# Reading a minibinder's interface with RecX

The target is the regulatory protein RecX from Eubacteriales, or possibly one domain of it: MPELKQVKDRCYRLLAYRSRTVHEMKTRLEKAGFSESVIEAVLAQLTEQRLLDDESFARDWIKRRLATKPVGVRYLWAELLQKGINREIIADELRIYDEDCEYEAAMRLAYGKMNRGTKVKWHRIAGLLSRRGFSGSVINKVYRTIVEDGRFDIS

The starting design is a 72-residue minibinder: SKEKEKIKKEIKELIKIVLEELDELEDAEDKEMKKAKKAGDKKKIKEVDNKYDAKEAPLEDILWALMALLEQ

Predicted starting complex, target first:
């Protein structure tokens, strides 16, 4: 069927550029004007072939995000939800990003904002951590660690 | 309900827009930061950091307001 081949070819070109979620692929095919029945058939095929794989996408996204710019669990949740990934998949993939991992990321971000020998305005750092989606418990632990460190003048 | 689902769909679309803007700011920050670090300019590094923190803060505040609405 000509439409089926056209949809597959479009998908292969898009996937050759980068990985995509099922939701993103569906949205792009809908915008291109393909019929819903053909779109769903092709998406099912690509998923069975593991060419679309939302679990792998989420796992790779989390890994890449943690390597580039530290964010908390709530921020990662918001990003993956926006990608249209199923909530159960998001919850499963975020289970391994525990409080210790979140704490380590928060520490990297907080210490990157501090200079030895200058006053640290804690409310600014706490606000930044909160906006980056770190939990209150993690933020409090960061505060305690910086105070115990003793190398910074904290206000 | 039909109205509740329509509202949630609109909130998700707004979240998408905010996250896309934050991604664009992050890309712009990375570009400026790489240039500043390559030059060894410690003052510029702090200026880039503060500049993008200020640009991101209101969008991040909006993000969390939208996420809170979605959870209701």

The binder lays two helices across the site. Helix 1 meets the target's Arg65, Lys69, Glu79 and Gln82, while helix 2 meets Lys69, Arg74, Tyr75, Ala78, Lys113 and the stretch from Arg131 to Gly133. All structures and binding effects described here are computed, and none is a laboratory measurement.

Each candidate carries one mutation and is compared with the working design, the best one so far. A mutation is carried forward only where the answer says so.

## Around the target's Tyr75 and Arg131

Q: The binder's Leu22, on helix 1, only grazes the target's Tyr75. Suppose we introduce lysine in place of Leu22. What happens to binding?

A: Predicted binding decreases. The lysine packs on Tyr75 but brings its positive charge close to the target's Arg132. Repulsion may contribute, as may the loss of leucine's shape.

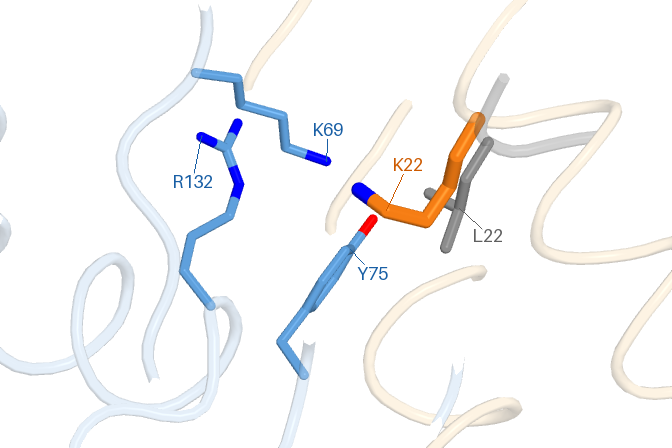
Lysine in place of Leu22 near Lys69, Tyr75 and Arg132, with the old side chain gray, the new one orange and target residues blue. Here and below, any dashes link polar atoms that lie close in one sampled model; the text goes by what most predictions agree on, which may be fewer bonds.

Q: The binder's Glu60, on helix 2, packs on the target's Arg131 and forms salt bridges with it and Arg132. Could you say whether lysine in place of Glu60 is a favourable change?

A: No, it is predicted to be very unfavourable. The binder finds no reliable placement. The likely cause is that a positive charge now faces the arginines that the acid used to engage.

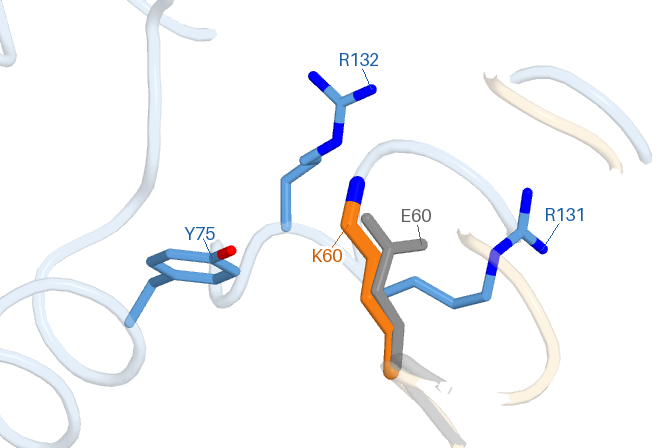
Lysine in place of Glu60, overlaid on the working design's pose, with the target's Tyr75, Arg131 and Arg132.

Q: The binder's Leu63, on helix 2, rests against the target's Tyr75. What happens to binding when the binder carries lysine in place of Leu63?

A: Predicted binding deteriorates sharply, and the complex has no convincing arrangement. This spot probably needs a nonpolar side chain, since a charge is costly to shield from water.

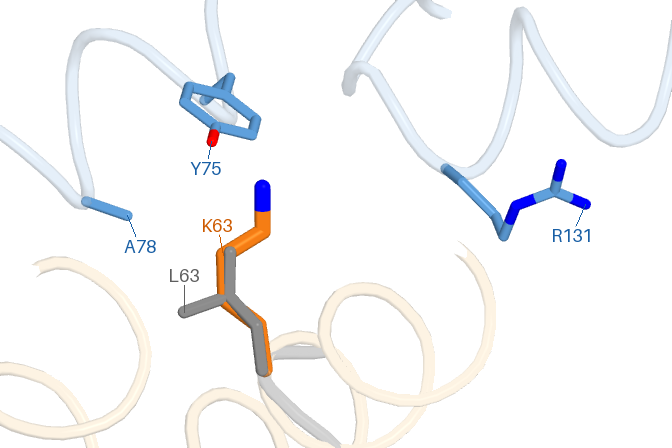
Lysine in place of Leu63, overlaid on the working design's pose, with the target's Tyr75, Ala78 and Arg131.

Q: Suppose we introduce valine in place of Glu60, the binder's acid paired with the target's Arg131 and Arg132. What happens to binding?

A: Predicted binding decreases steeply. Valine still packs on Arg131, but the salt bridges are gone. Together with the lysine result, this suggests that the position needs its negative charge.

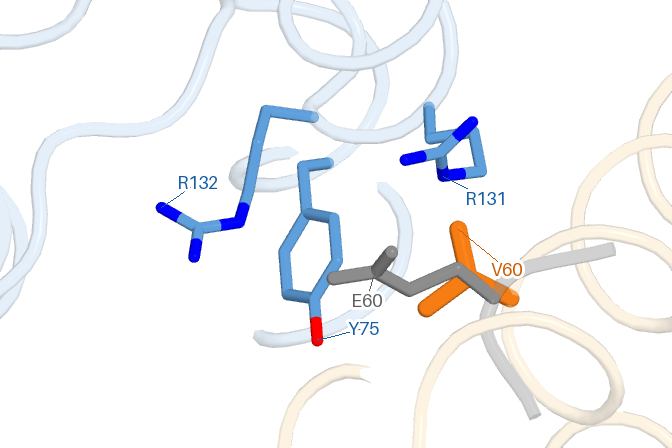
Valine in place of Glu60, with the target's Tyr75, Arg131 and Arg132.

## Across the site, from Lys113 to Gln82

Q: The binder's Lys46, on helix 2, brushes the target's Gly112, Lys113 and Asn115. Is tryptophan in place of Lys46 a favourable change?

A: It is predicted to be about neutral, so Lys46 stays. The tryptophan makes no lasting contact with the target. Apparently there is little to gain or lose at this edge.

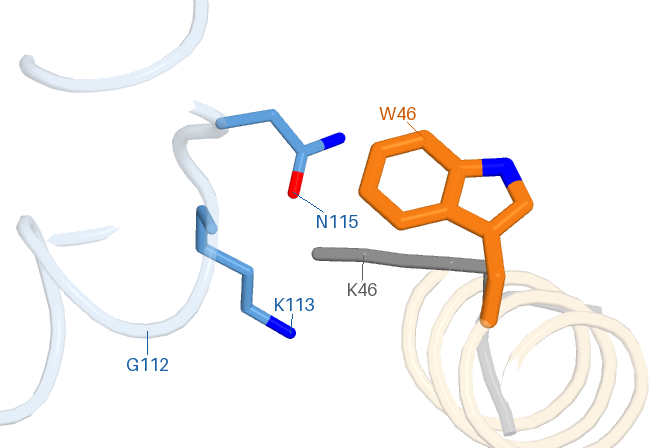
Tryptophan in place of Lys46, with the target's Gly112, Lys113 and Asn115.

Q: The binder's Ala57, on helix 2, lies against the target's Arg131. What happens when the binder carries tryptophan in place of Ala57?

A: Modelled binding deteriorates greatly. Tryptophan also packs on Arg131, so the contacts alone do not explain the loss. The large ring may crowd a space that suits a methyl group.

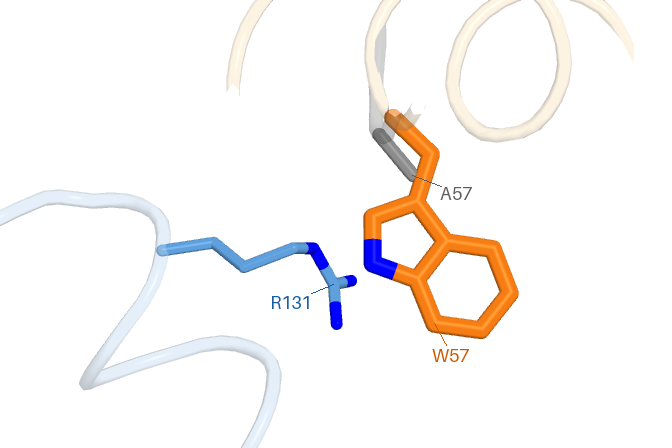
Tryptophan in place of Ala57, with the target's Arg131.

Q: The binder's Leu19, on helix 1, packs on the target's Glu79 and Gln82. Suppose we introduce arginine in place of Leu19. What happens to binding?

A: Predicted binding falls a long way, and the binder's position becomes uncertain. Although Glu79 offers an opposite charge, leucine's compact nonpolar shape seems to matter more than a possible salt bridge.

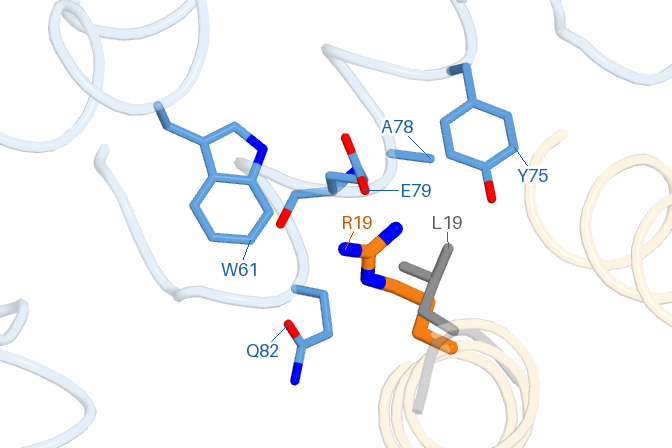
Arginine in place of Leu19, overlaid on the working design's pose, with the target's Trp61, Tyr75, Ala78, Glu79 and Gln82.

Q: The binder's Glu20, also on helix 1, has no stable contact with the target. Could you say whether arginine in place of Glu20 is favourable?

A: The prediction is roughly neutral, and Glu20 remains. Arginine does not engage the target either, which presumably explains why a full charge reversal matters so little.

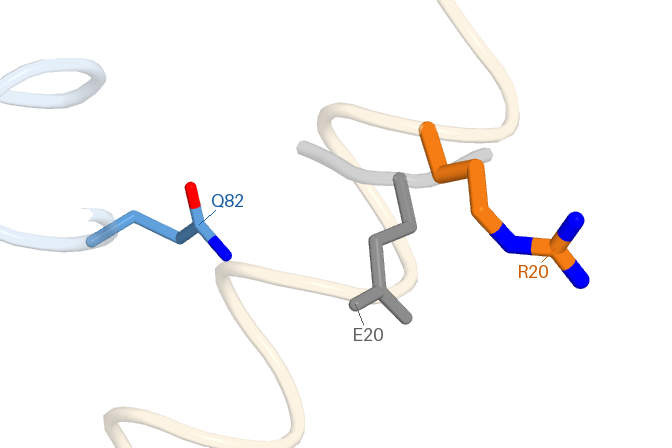
Arginine in place of Glu20, with the target's Gln82.

Q: The binder's Asp53, on helix 2, forms salt bridges with the target's Lys113 and Arg132. What happens when the binder carries tyrosine in place of Asp53?

A: Predicted binding deteriorates. Tyrosine packs on the target's Arg124 and Arg131 and hydrogen-bonds to Arg131. These gains seem not to repay the loss of the aspartate's salt bridges, and the binder's Glu56 also loses its pairing with the target's Lys69.

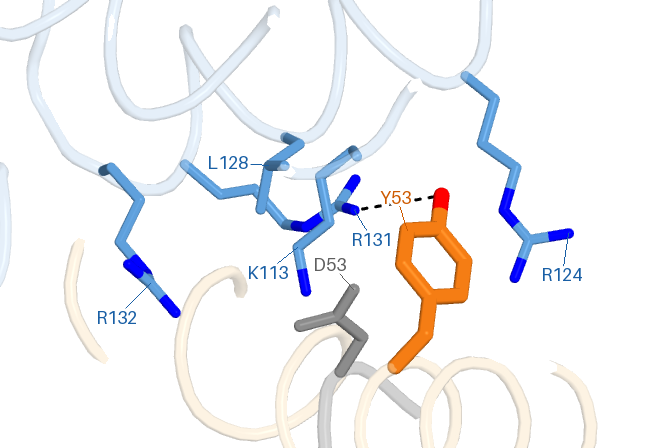
Tyrosine in place of Asp53, with the target's Lys113, Arg124, Leu128, Arg131 and Arg132.

## Beside the target's Tyr75 and Lys113

Q: Suppose we introduce phenylalanine in place of Leu22, the binder residue that just reaches the target's Tyr75. What happens to binding?

A: Predicted binding decreases sharply. The ring makes no more contact with Tyr75 than leucine does, the binder shifts, and its Glu26 no longer packs on the target's Lys69. The ring may disturb how helix 1 sits.

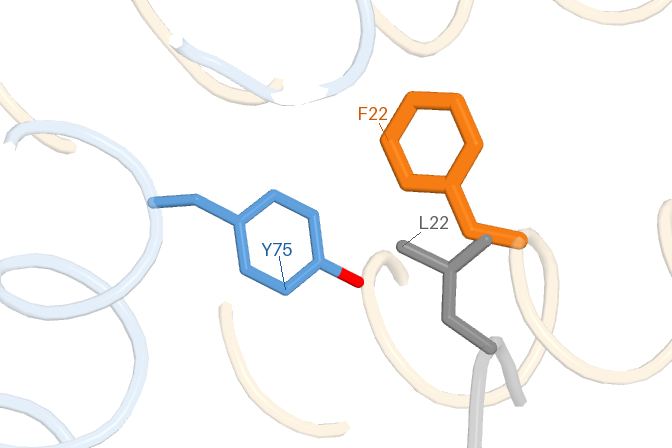
Phenylalanine in place of Leu22, with the target's Tyr75.

Q: Is tryptophan in place of Leu22, at that same light contact with the target's Tyr75, a favourable change?

A: No, it is predicted to be strongly unfavourable. No dependable binding pose emerges. Like phenylalanine, tryptophan may be the wrong shape for the space leucine fills.

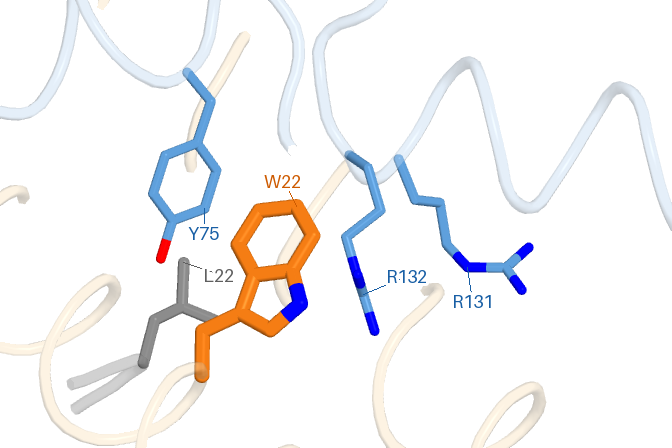
Tryptophan in place of Leu22, with the target's Tyr75, Arg131 and Arg132.

Q: What happens when the binder carries methionine in place of Leu22, putting a flexible nonpolar chain beside the target's Tyr75?

A: Predicted binding deteriorates severely, again without a trustworthy pose. Methionine is uncharged and close to leucine in size, so neither charge nor bulk explains every result here. Leucine's branched shape may support the binder's own packing, though its faint target contact cannot establish that.

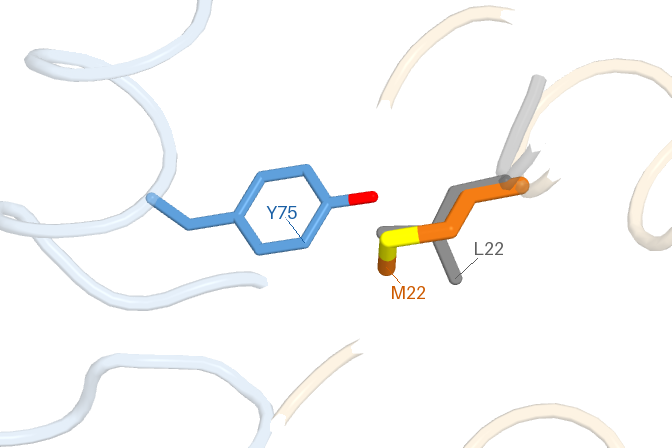
Methionine in place of Leu22, with the target's Tyr75.

Q: Suppose we introduce leucine in place of Asp53, the binder's link to the target's Lys113 and Arg132. What happens to binding?

A: Predicted binding decreases. Leucine packs on the target's Leu128 but cannot form salt bridges. As with tyrosine, new packing appears to be worth less than a negative charge between basic residues.

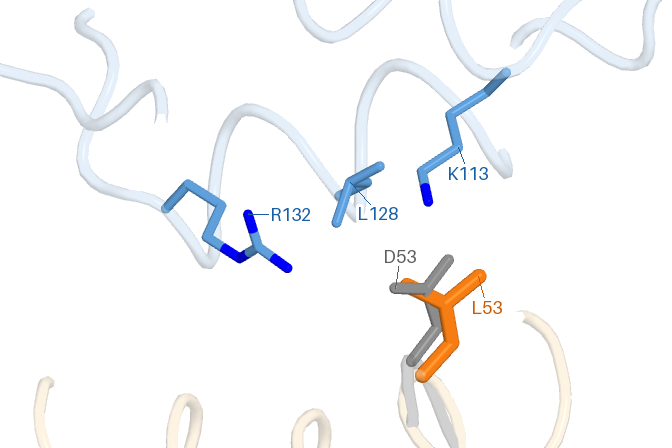
Leucine in place of Asp53, with the target's Lys113, Leu128 and Arg132.

## Near the target's Lys69 and Glu79

Q: The binder's Glu26, on helix 1, forms a salt bridge with the target's Arg65 and packs on Lys69. Could you say whether serine in place of Glu26 is favourable?

A: Yes, it is predicted to be favourable, and this candidate becomes the working design. Serine gives up the salt bridge and only skims Lys69, so the contacts do not account for the gain. A shorter side chain may let the helix settle more comfortably.

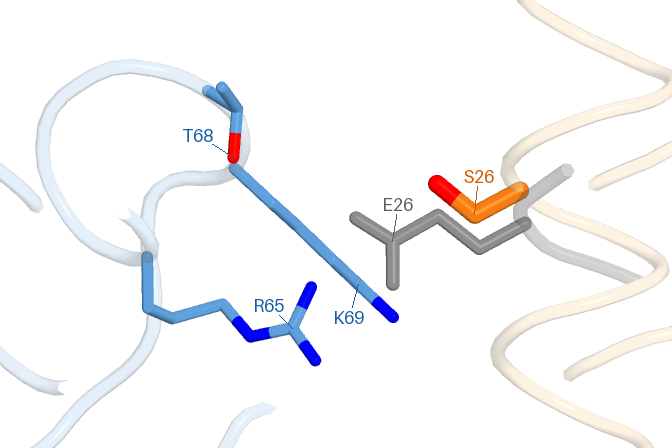
Serine in place of Glu26, with the target's Arg65, Thr68 and Lys69.

Q: In the working design, now with Ser26, Leu19 still packs on the target's Glu79 and Gln82. What happens when the binder carries phenylalanine in place of Leu19?

A: Predicted binding deteriorates. The ring keeps those contacts and also reaches the target's Ala78. Touching more of the target evidently need not mean fitting it better, and leucine may simply match this surface more closely.

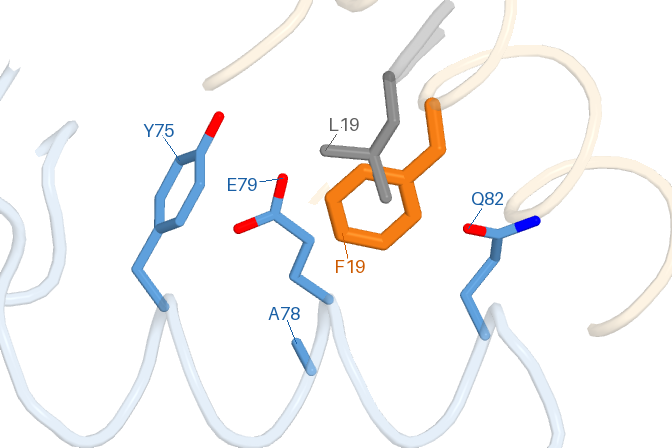
Phenylalanine in place of Leu19, with the target's Tyr75, Ala78, Glu79 and Gln82.

Q: The binder's Glu56, on helix 2, forms a salt bridge with the target's Arg132. Suppose we introduce arginine in place of Glu56. What happens to binding?

A: Predicted binding drops steeply. The arginine packs on the target's Lys69 and places its charge near both Lys69 and Arg132. Repulsion probably drives the accompanying shift of the binder, whose Met67 leaves the target's Ala78 and whose Asp23 trades Arg65 for Lys83. New salt bridges from the binder's Glu29 to Lys69 and Asp30 to Arg64 do not make up the loss.

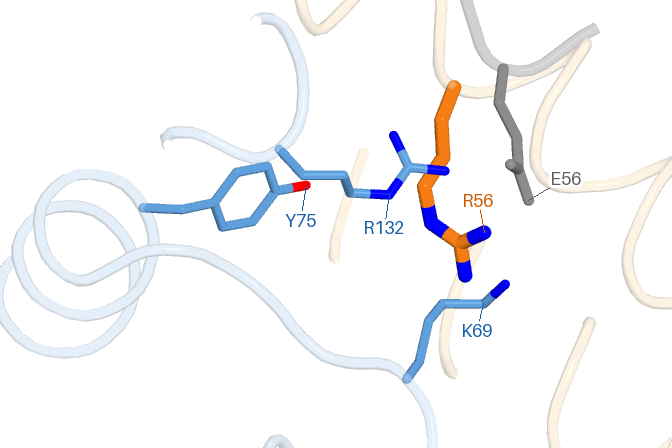
Arginine in place of Glu56, with the target's Lys69, Tyr75 and Arg132.

## Along both binder helices

Q: The binder's Asn50, on helix 2, makes no consistent contact with the target. Is aspartate in place of Asn50 a favourable change?

A: Yes, the prediction is favourable, and Asp50 joins Ser26 in the working design. The aspartate makes no steady contact itself, but the neighbouring Asp49 gains a salt bridge with the target's Arg116. Extra negative charge may help draw this part of the helix toward the target's basic surface.

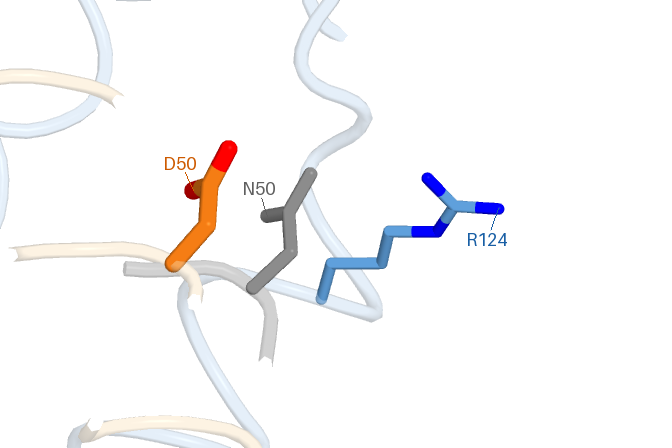
Aspartate in place of Asn50, with the target's Arg124.

Q: With Ser26 and Asp50 both present, Leu19 again lies against the target's Glu79 and Gln82. What happens when this binder carries phenylalanine in place of Leu19?

A: Predicted binding deteriorates, this time greatly. The ring packs on the target's Tyr75, Ala78, Glu79 and Gln82, but the binder's Asp23 and Asp27 lose the salt bridges they now make with the target's Arg64. The extra bulk may nudge helix 1 out of its best position.

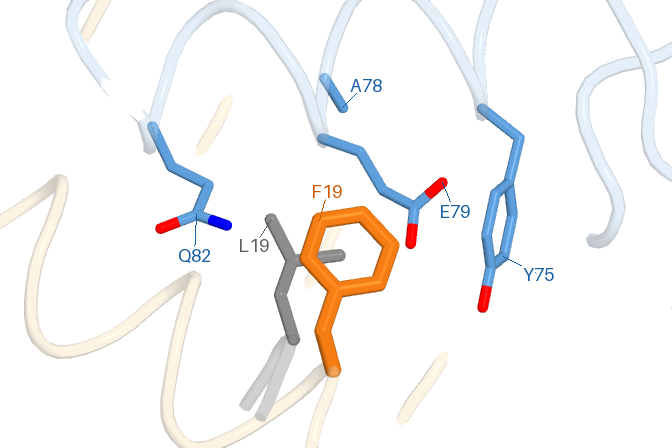
Phenylalanine in place of Leu19 in the design carrying Asp50, with the target's Tyr75, Ala78, Glu79 and Gln82.

Q: In the working design, the binder's Leu63 only lightly touches the target's Tyr75. Suppose we introduce methionine in place of Leu63. What happens to binding?

A: Predicted binding stays about level, so Leu63 is retained. Methionine packs on Tyr75, and elsewhere the binder's Lys46 and Asp49 come to rest on the target's Thr118 and Arg116, respectively. Set beside the lysine result, this suggests that the position needs nonpolar character more than an exact shape.

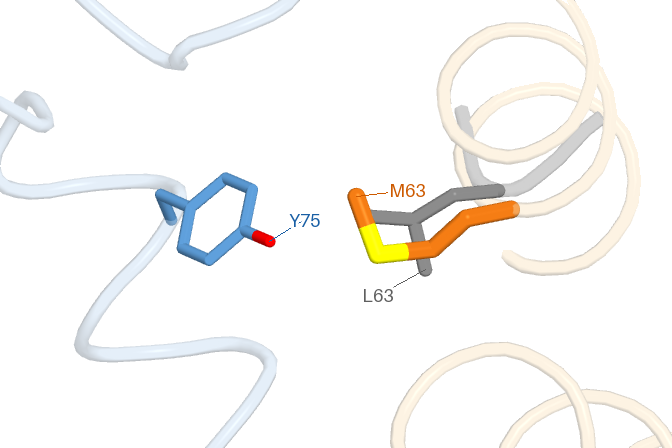
Methionine in place of Leu63, with the target's Tyr75.

## The whole interface

The best design carries serine in place of Glu26 and aspartate in place of Asn50: SKEKEKIKKEIKELIKIVLEELDELSDAEDKEMKKAKKAGDKKKIKEVDDKYDAKEAPLEDILWALMALLEQ

It is predicted to bind far better than the starting design, with a confidently modelled interface in which Ser26 packs on the target's Lys69 and hydrogen-bonds to it.

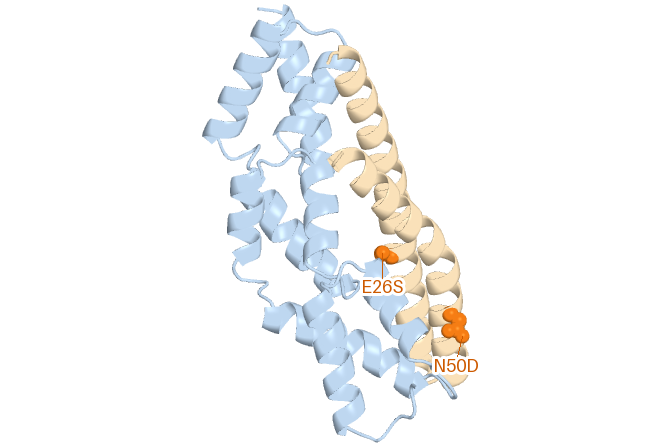
The final complex, with the target pale blue, the binder pale orange and the side chains that differ from the start shown as orange spheres.

The predictions favour an acidic face on helix 2. The binder's Glu60 pairs with the target's Arg131 and Arg132, Glu56 with Lys69 and Arg132, Asp53 with Lys113 and Arg132, and Asp49 with Lys113 and Arg116. Aspartate at 50 helps without a direct contact. On helix 1, Asp23 pairs with the target's Arg64 and Arg65, and Asp27 with Arg64, while position 26 does better with a small serine than with glutamate.

They also favour closely fitted nonpolar side chains on the binder: leucine at 19 and 22, alanine at 57, and leucine or methionine at 63. The binder's Trp64 packs on the target's Arg74, Tyr75, Ala78 and Gly133 and hydrogen-bonds to the backbone of Arg131. Met67 rests on the target's Ala78, and Lys16 on Gln82. No candidate changes Lys16, Asp23, Asp27, Asp49, Trp64 or Met67, so their roles are inferred from contacts alone.

Binder positions 20 and 46 tolerate the changes tried. The predictions argue against positive charge at 19, 22, 56, 60 or 63, against trading the acids at 53 or 60 for neutral packing, against aromatic rings at 19, 22 or 57, and against even methionine at 22.